The starting design was a 119-residue nanobody, modelled against the UPF0102 protein A2Z10_02540 from Candidatus Azambacteria. All structures here, and every gain, loss or tie in binding, were computed rather than measured.

Target sequence: MITQKRELGNDGEERAAQYLIAKGYSIVARNWATKFGEIDIIAKKSDGAYVFVEVKTIRSGGFIRPEENITPQKLQRFLRTVEIYLRAERVSDSTPWQIDAITITIDTGGVCDIRHWENINIF

Starting nanobody: QVQLVESGGGLVQPGGSLRLSCAASGSILSVLLVGWYRQAPGEQRESVASMLESGLASYADSVKGRFTISRDNAKNTVALQMNSLKPEDTAVYYCHAFTSSGDGPKLYWGQGTQVTVSS

The predicted pose of the binder on its target:
């Protein structure tokens, strides 16, 4: 029974993972961390491409594009973490990768919108 | 201070090819990401191709199989080989680099070079 994962109070990251699974992605890791930073979700597309996902939760009535709050320092930590993951998993040079964002909009009734921004513009 | 200068744009017929080049000058401590964005009139800037420090490349779905990003560290240049060009590839193409310099990590952009695909 999936009682609480799609309702008010659910972790926005859990909702993002469920969304990706429903789109046919496989979830490889969540909250993958090093001393340099953390990646919220690591997924793979059906064609084998790695997708590194930043999840943001927004209150209804807020307005934000995913790339607008990424400081150079945050981006540096994120990219270094991506590099460490790819080396640790011995991913070949020919394996495609991309960076995505998922925004989860929440109101008093729970999650009311999910947007997936594929291959986001890095500042 | 780092400066990026693009070259290689121009007018080409559908099905044609162009090679863009981006030369970097200045003091660079490390390169974390390099790549190419494009912007058509009235559109948002979109990522076309990017390359991590390790050499792993990422491509927009619309250009996969047609475009190839490459890097020459000895010459401090990044190139974009564009084959099988389509009218929808018409845009200003920008080189970008995310690097460490003396002042910490910074994102740099070139001035842009126009690519026009028209018969």
């Amino acid at each position: 029974m999936i009682t609480q994962k799609r309702e008010l109070g659910n972790d926005g990251e859990e909702r993002a993972a469920q969304y990706l699974i429903a789109k046919g992605y496989s979830i490889v890791a969540r909250n993958w961390a090093t001393k340099f930073g953390e990646i919220d979700i690591i997924a793979k597309k059906s064609d084998g491409a790695y997708v590194f996902v930043e999840v943001k939760t927004i209150r209804s009535g807020g307005f934000i594009r995913p790339e607008e709050n990424i400081t150079p320092q945050k981006l540096q930590r994120f990219l270094r973490t991506v590099e460490i993951y790819l080396r640790a998993e011995r991913v070949s040079d020919s394996t495609p990768w991309q960076i995505d964002a998922i925004t989860i909009t929440i109101d008093t009734g729970g999650v009311c919108d999910i947007r997936h921004w594929e291959n986001i513009n890095i500042f | 201070q780092v400066q990026l200068v693009e070259s290689g744009g121009g007018l080409v017929q559908p099905g044609g090819s162009l090679r863009l080049s981006c030369a970097a000058s200045g003091s660079i401590l490390s390169v974390l990401l390099v790549g190419w964005y494009r912007q058509a009139p009235g559109e948002q800037r979109e990522s076309v191709a990017s390359m991590l420090e390790s050499g792993l490349a990422s491509y927009a779905d619309s250009v996969k199989g047609r475009f190839t990003i490459s890097r020459d560290n000895a010459k401090n240049t990044v190139a974009l080989q564009m084959n099988s060009l389509k009218p929808e590839d018409t845009a200003v193409y920008y080189c970008h680099a995310f690097t460490s310099s003396g002042d910490g990590p910074k994102l740099y952009w070139g001035q842009g070079t126009q690519v026009t695909v028209s018969s």

Residues are numbered sequentially along each chain, without an antibody scheme. The binder's CDR1 and CDR3 loops lay against a target helix carrying P72, Q76 and L79. CDR2 met E83 further along that helix and ran beside the strand at W97, while the framework covered the target's tail, N121 to F123. Replacements, always in the binder, were each made on the best design so far, called the template.

The first round tried L33W in CDR1, where leucine nestled among the target's L79, W97 and I122. Predicted binding fell far below the template's. The variant could not be placed reliably on the target, perhaps because this hydrophobic niche had no room for tryptophan's double ring.

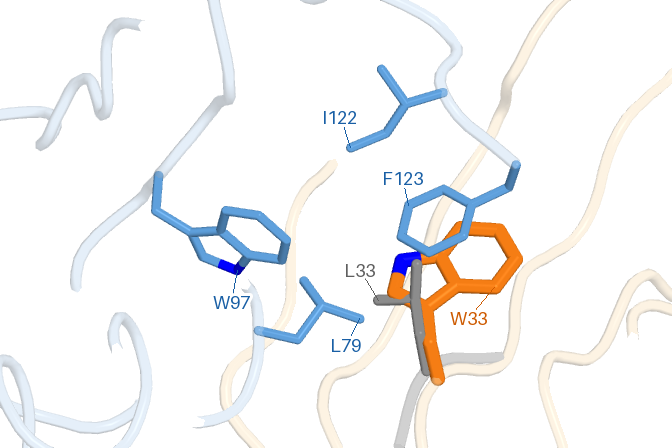
L33W near the target's L79, W97, I122 and F123, with the old side chain gray, the new one orange and target residues blue. Each close-up shows one of several predicted models, with close polar atoms joined by dashes; only those that persist from model to model count as bonds in the text.

Next came S58M in CDR2. The serine touched the target's W97 and hydrogen-bonded to its backbone. The replacement was predicted to impair binding. Methionine reached both W97 and Q98 but could not make the hydroxyl's bond, a likely cause of the drop. The binder's P105 also lost touch with the target's Q73.

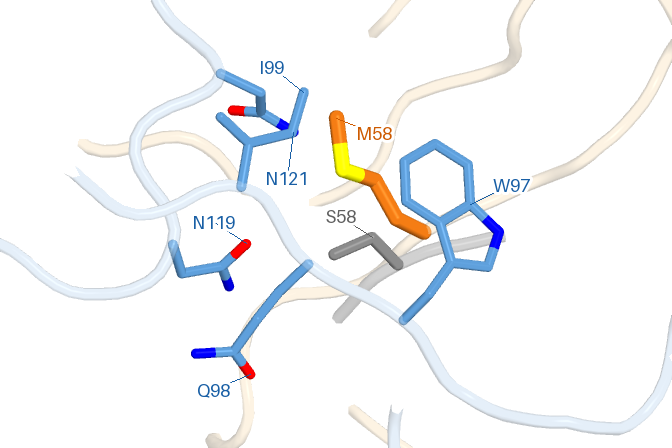
S58M beside the target's W97, Q98 and N119.

L56E/S58G changed that serine together with a leucine that rested against the target's L86 and D93 and bonded through its backbone to W97. In computed binding, the pair left the binder far inferior to the template. No dependable complex emerged. Glutamate may have been repelled by D93, and glycine has no hydroxyl, but their effects could not be separated.

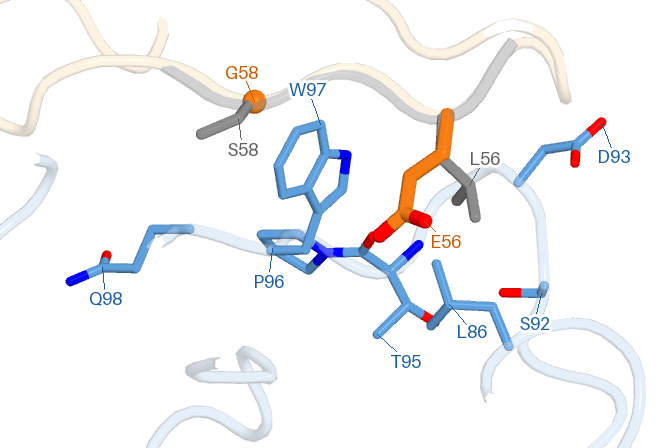
L56E/S58G laid onto the template's pose, near the target's L86, D93 and W97.

S58L put leucine in place of the serine bonded to the target's W97. In the model, this binder badly underperformed the template. Its position on the target was uncertain, and the likely problem was a bulkier, nonpolar group where a hydroxyl had met the strand's backbone.

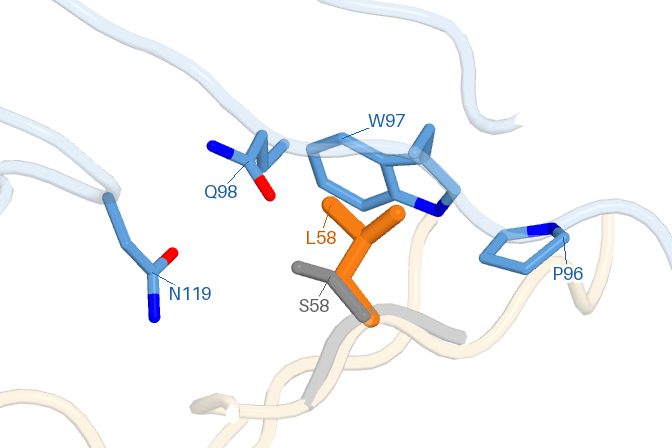
S58L laid onto the template's pose, beside the target's W97 and Q98.

In CDR3, S100K replaced a serine that hydrogen-bonded to the target's Q76. Predicted affinity was severely compromised. There was no trustworthy arrangement to inspect, though a long, positive side chain may have sat poorly near the target's R80.

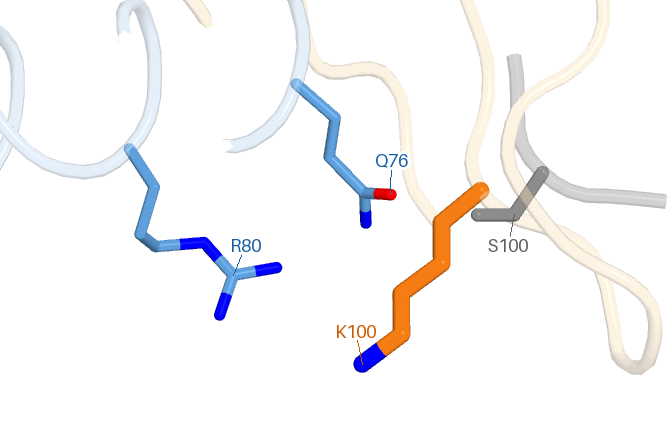
S100K with the target's Q76 and R80.

L32R/P105I altered two residues along the target helix: the leucine touched Q76, and the proline lay against P72, Q73 and Q76. Binding was expected to decrease sharply, and the complex was left undefined. Either the new charge or the loss of proline's rigidity could have been responsible.

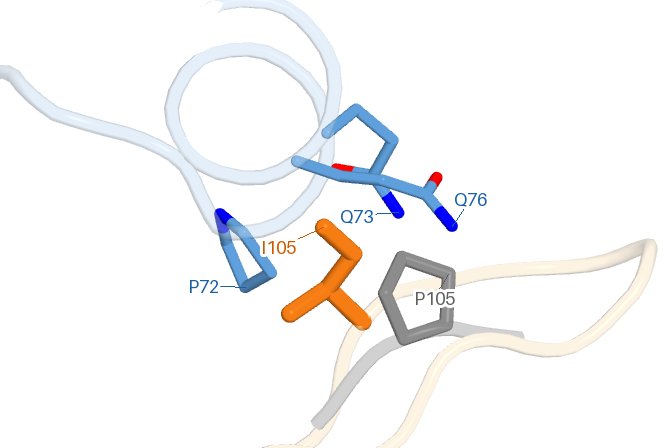
P105I laid onto the template's pose, near the target's P72, Q73 and Q76.

The following round tried L52Y, at a CDR2 leucine tucked against the target's E83 and W97. It was predicted to do serious harm to binding. The model found no convincing fit, suggesting that a rigid aromatic ring did not suit the space between helix and strand.

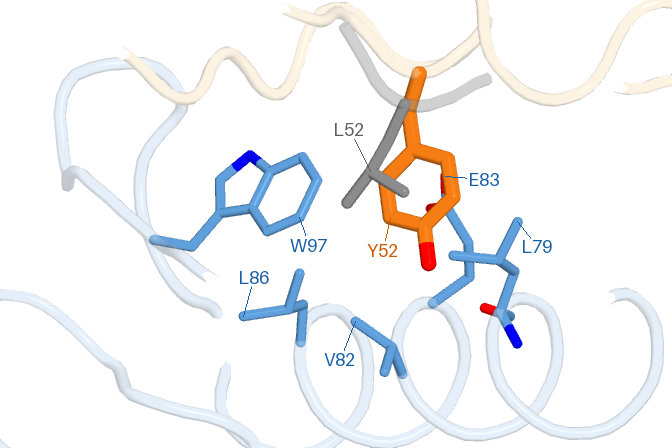
L52Y laid onto the template's pose, among the target's L79, E83 and W97.

S58V swapped the serine at the target's W97 for a small, branched residue. This made the modelled binder much weaker than the template, and no binding position could be assigned with confidence. Since even valine fared poorly, the missing hydroxyl, common to every replacement here, seemed a better explanation than bulk alone.

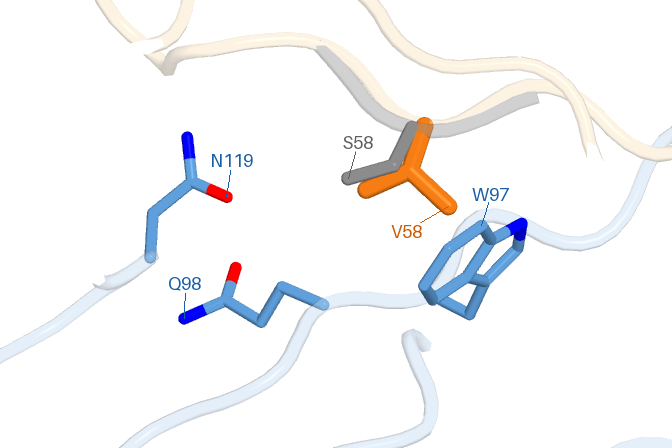
S58V laid onto the template's pose, beside the target's W97, Q98 and N119.

S30T/S100D combined a CDR1 position that had no lasting target contact with the serine bonded to the target's Q76. This binder was predicted to outperform the template and took its place. Neither new residue held a steady contact. In the framework, the binder's R45 lost a backbone bond to the target's N121. The binder's D61 and K64 escaped like-charge pairings with the target's E118 and K45, though D61 picked up another with the target's D47.

These shifts did not clearly explain the gain. A negative charge near the target's R80 would fit the contrast with lysine, but neither replacement was tested alone.

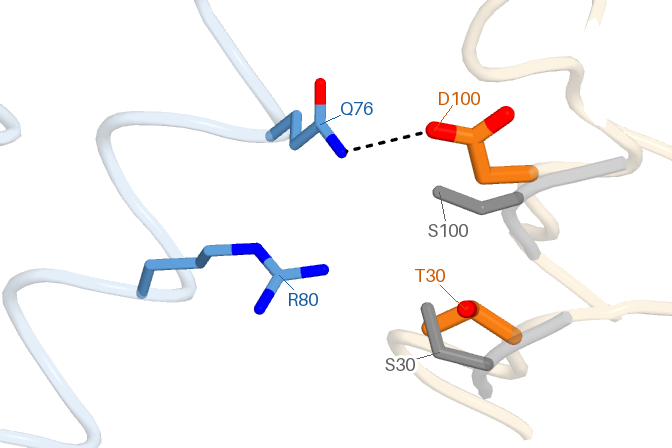
S30T/S100D, with the target's Q76 and R80.

S50R lengthened a CDR2 serine that, in this template, hydrogen-bonded to the target's N121. Predicted affinity declined. Arginine lay against the target's W97 and I122 and bonded to the backbone of I120, while the binder's L33, Y37 and H96 gained contact with F123. The extra contacts may not have repaid the lost N121 bond and the cost of putting a charge among hydrophobic residues.

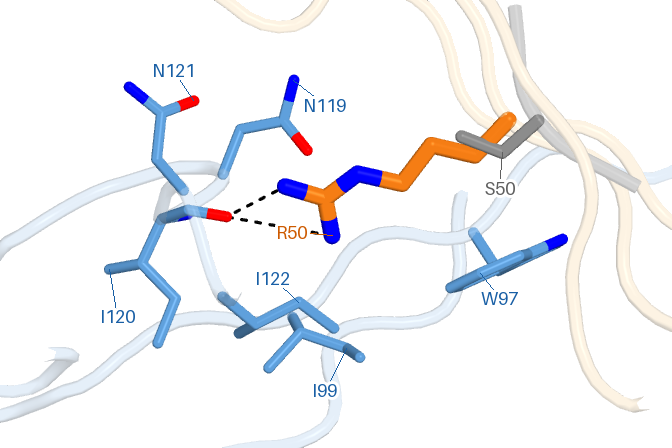
S50R near the target's W97, I120, N121 and I122.

L56Y changed the leucine resting against the target's L86 and D93. Binding was expected to increase, and the variant became the template. Tyrosine spread across the target's L86, V91, S92 and D93 and hydrogen-bonded to the backbones of L86 and V91, while its own backbone bonded to W97. Elsewhere, the binder's L33 and Y37 gained the target's F123, S47 bonded to N121, and D61 lost its like-charge pairing with D47. Tyrosine likely suited the spot where the helix gives way to a loop, offering a broad ring for the surface and a neutral hydroxyl for exposed backbone.

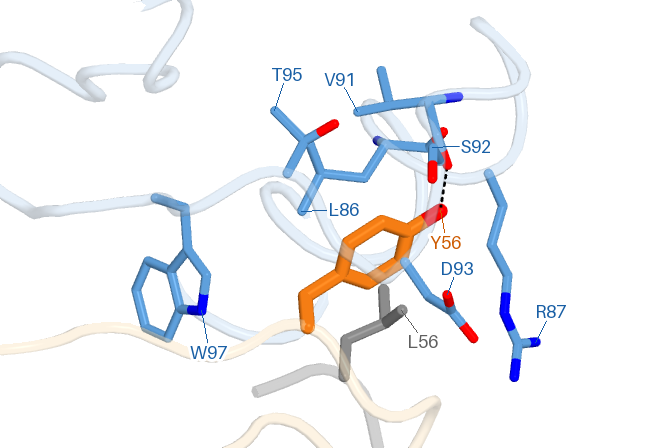
L56Y among the target's L86, V91, S92, D93 and W97.

L32I reshaped the CDR1 leucine that touched the target's Q76. It was predicted to improve binding and was carried forward. Isoleucine kept Q76 and also reached L79, so its different branching seems to have placed hydrophobic surface more snugly against the helix.

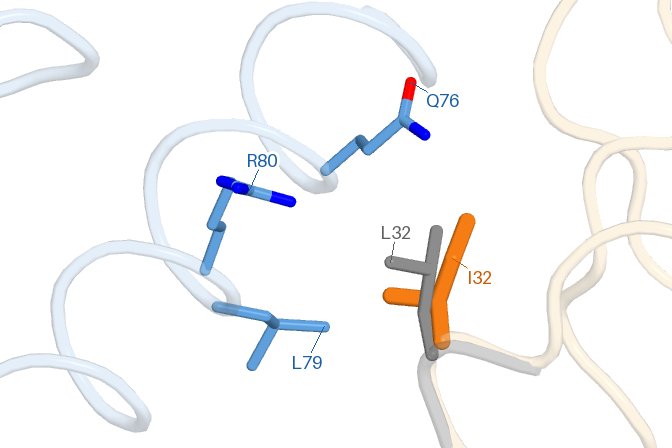
L32I beside the target's Q76, L79 and R80.

L52I made the same swap in CDR2, where leucine now touched the target's L79, E83 and W97. Its computed binding was far inferior to the template's. Isoleucine kept E83 and W97 but lost L79, and the binder's L33 lost W97. Taken with the tyrosine result, this suggested that leucine's exact shape held the hydrophobic cluster together.

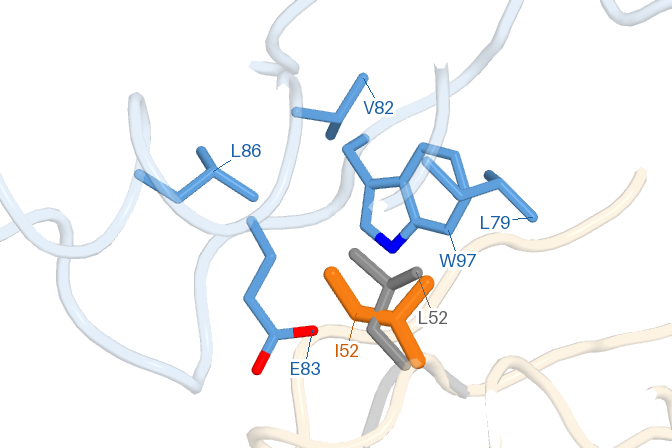
L52I among the target's L79, E83 and W97.

V34Q replaced a CDR1 valine with no regular target contact. The modelled binder performed much like the template, which was retained. Glutamine also stayed clear of the target, probably explaining the tie.

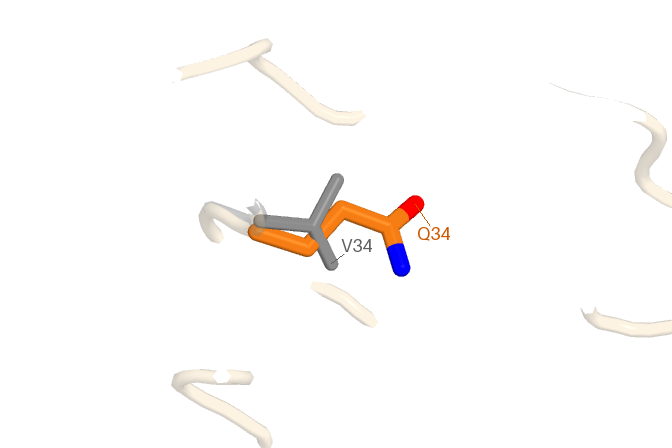
V34Q, with no target residue close enough to be drawn.

F98Y added a hydroxyl to the CDR3 ring that touched the target's P72, L75, Q76, L79 and F123. Predicted affinity was reduced. Tyrosine bonded to the backbone of P72 and kept L75, L79 and F123, but no longer lay snugly against P72 and Q76. Accommodating the hydroxyl may have pulled the ring from a better fit.

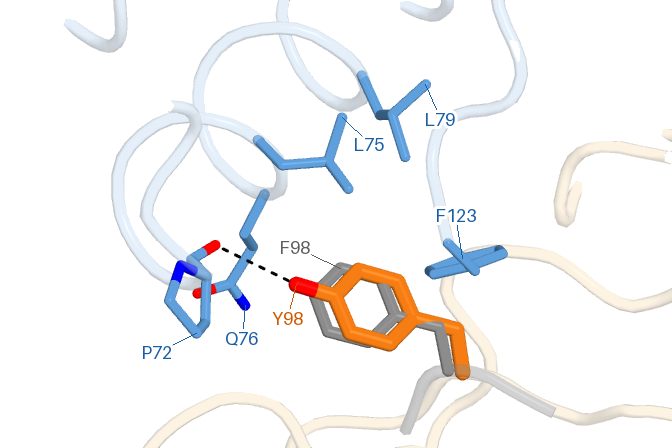
F98Y among the target's P72, L75, Q76, L79 and F123.

L52W put tryptophan in place of the leucine between the target's L79, E83 and W97. Binding was expected to decrease steeply, and no reliable placement was found. As with tyrosine and isoleucine, the likely reason was a shape that did not match the pocket.

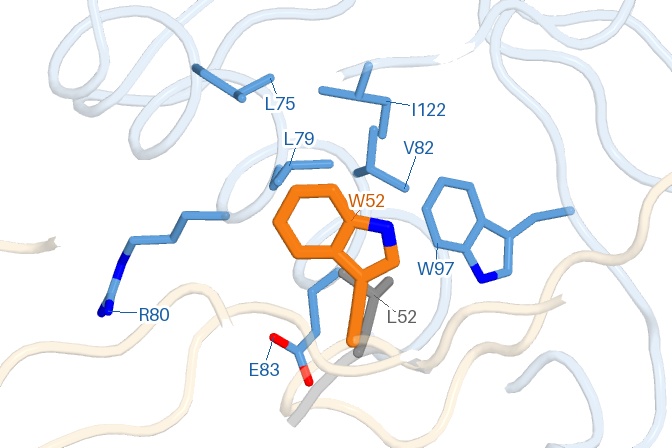
L52W laid onto the template's pose, among the target's L79, E83 and W97.

The best design overall was S30T/L32I/L56Y/S100D, predicted to bind far better than the start. Its interface was modelled with confidence, and in that model the binder's D100 did hydrogen-bond to the target's Q76.

Final nanobody: QVQLVESGGGLVQPGGSLRLSCAASGSILTVILVGWYRQAPGEQRESVASMLESGYASYADSVKGRFTISRDNAKNTVALQMNSLKPEDTAVYYCHAFTDSGDGPKLYWGQGTQVTVSS

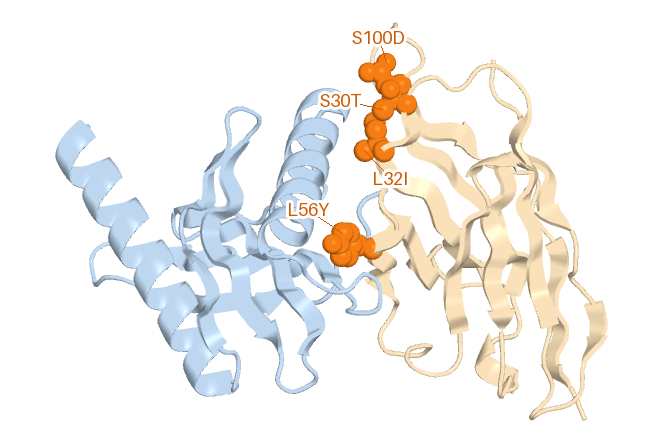
The whole final complex, with the target pale blue, the binder pale orange and side chains that differ from the start as orange spheres.

For this target, the predictions favored closely fitted hydrophobic side chains around its L79, W97 and F123: isoleucine at binder position 32, leucine at 33 and 52, and phenylalanine at 98. They favored tyrosine at 56, reaching the backbone of the target's L86 and V91, and small serines at 58 and 50 to bond with its W97 backbone and N121. Aspartate at 100 was favored too, though only tested alongside threonine at 30. By the same predictions, the things to avoid were aromatic rings at 33 or 52, isoleucine at 52, losing the hydroxyl at 58, adding one at 98, and long positive side chains at 50 or 100.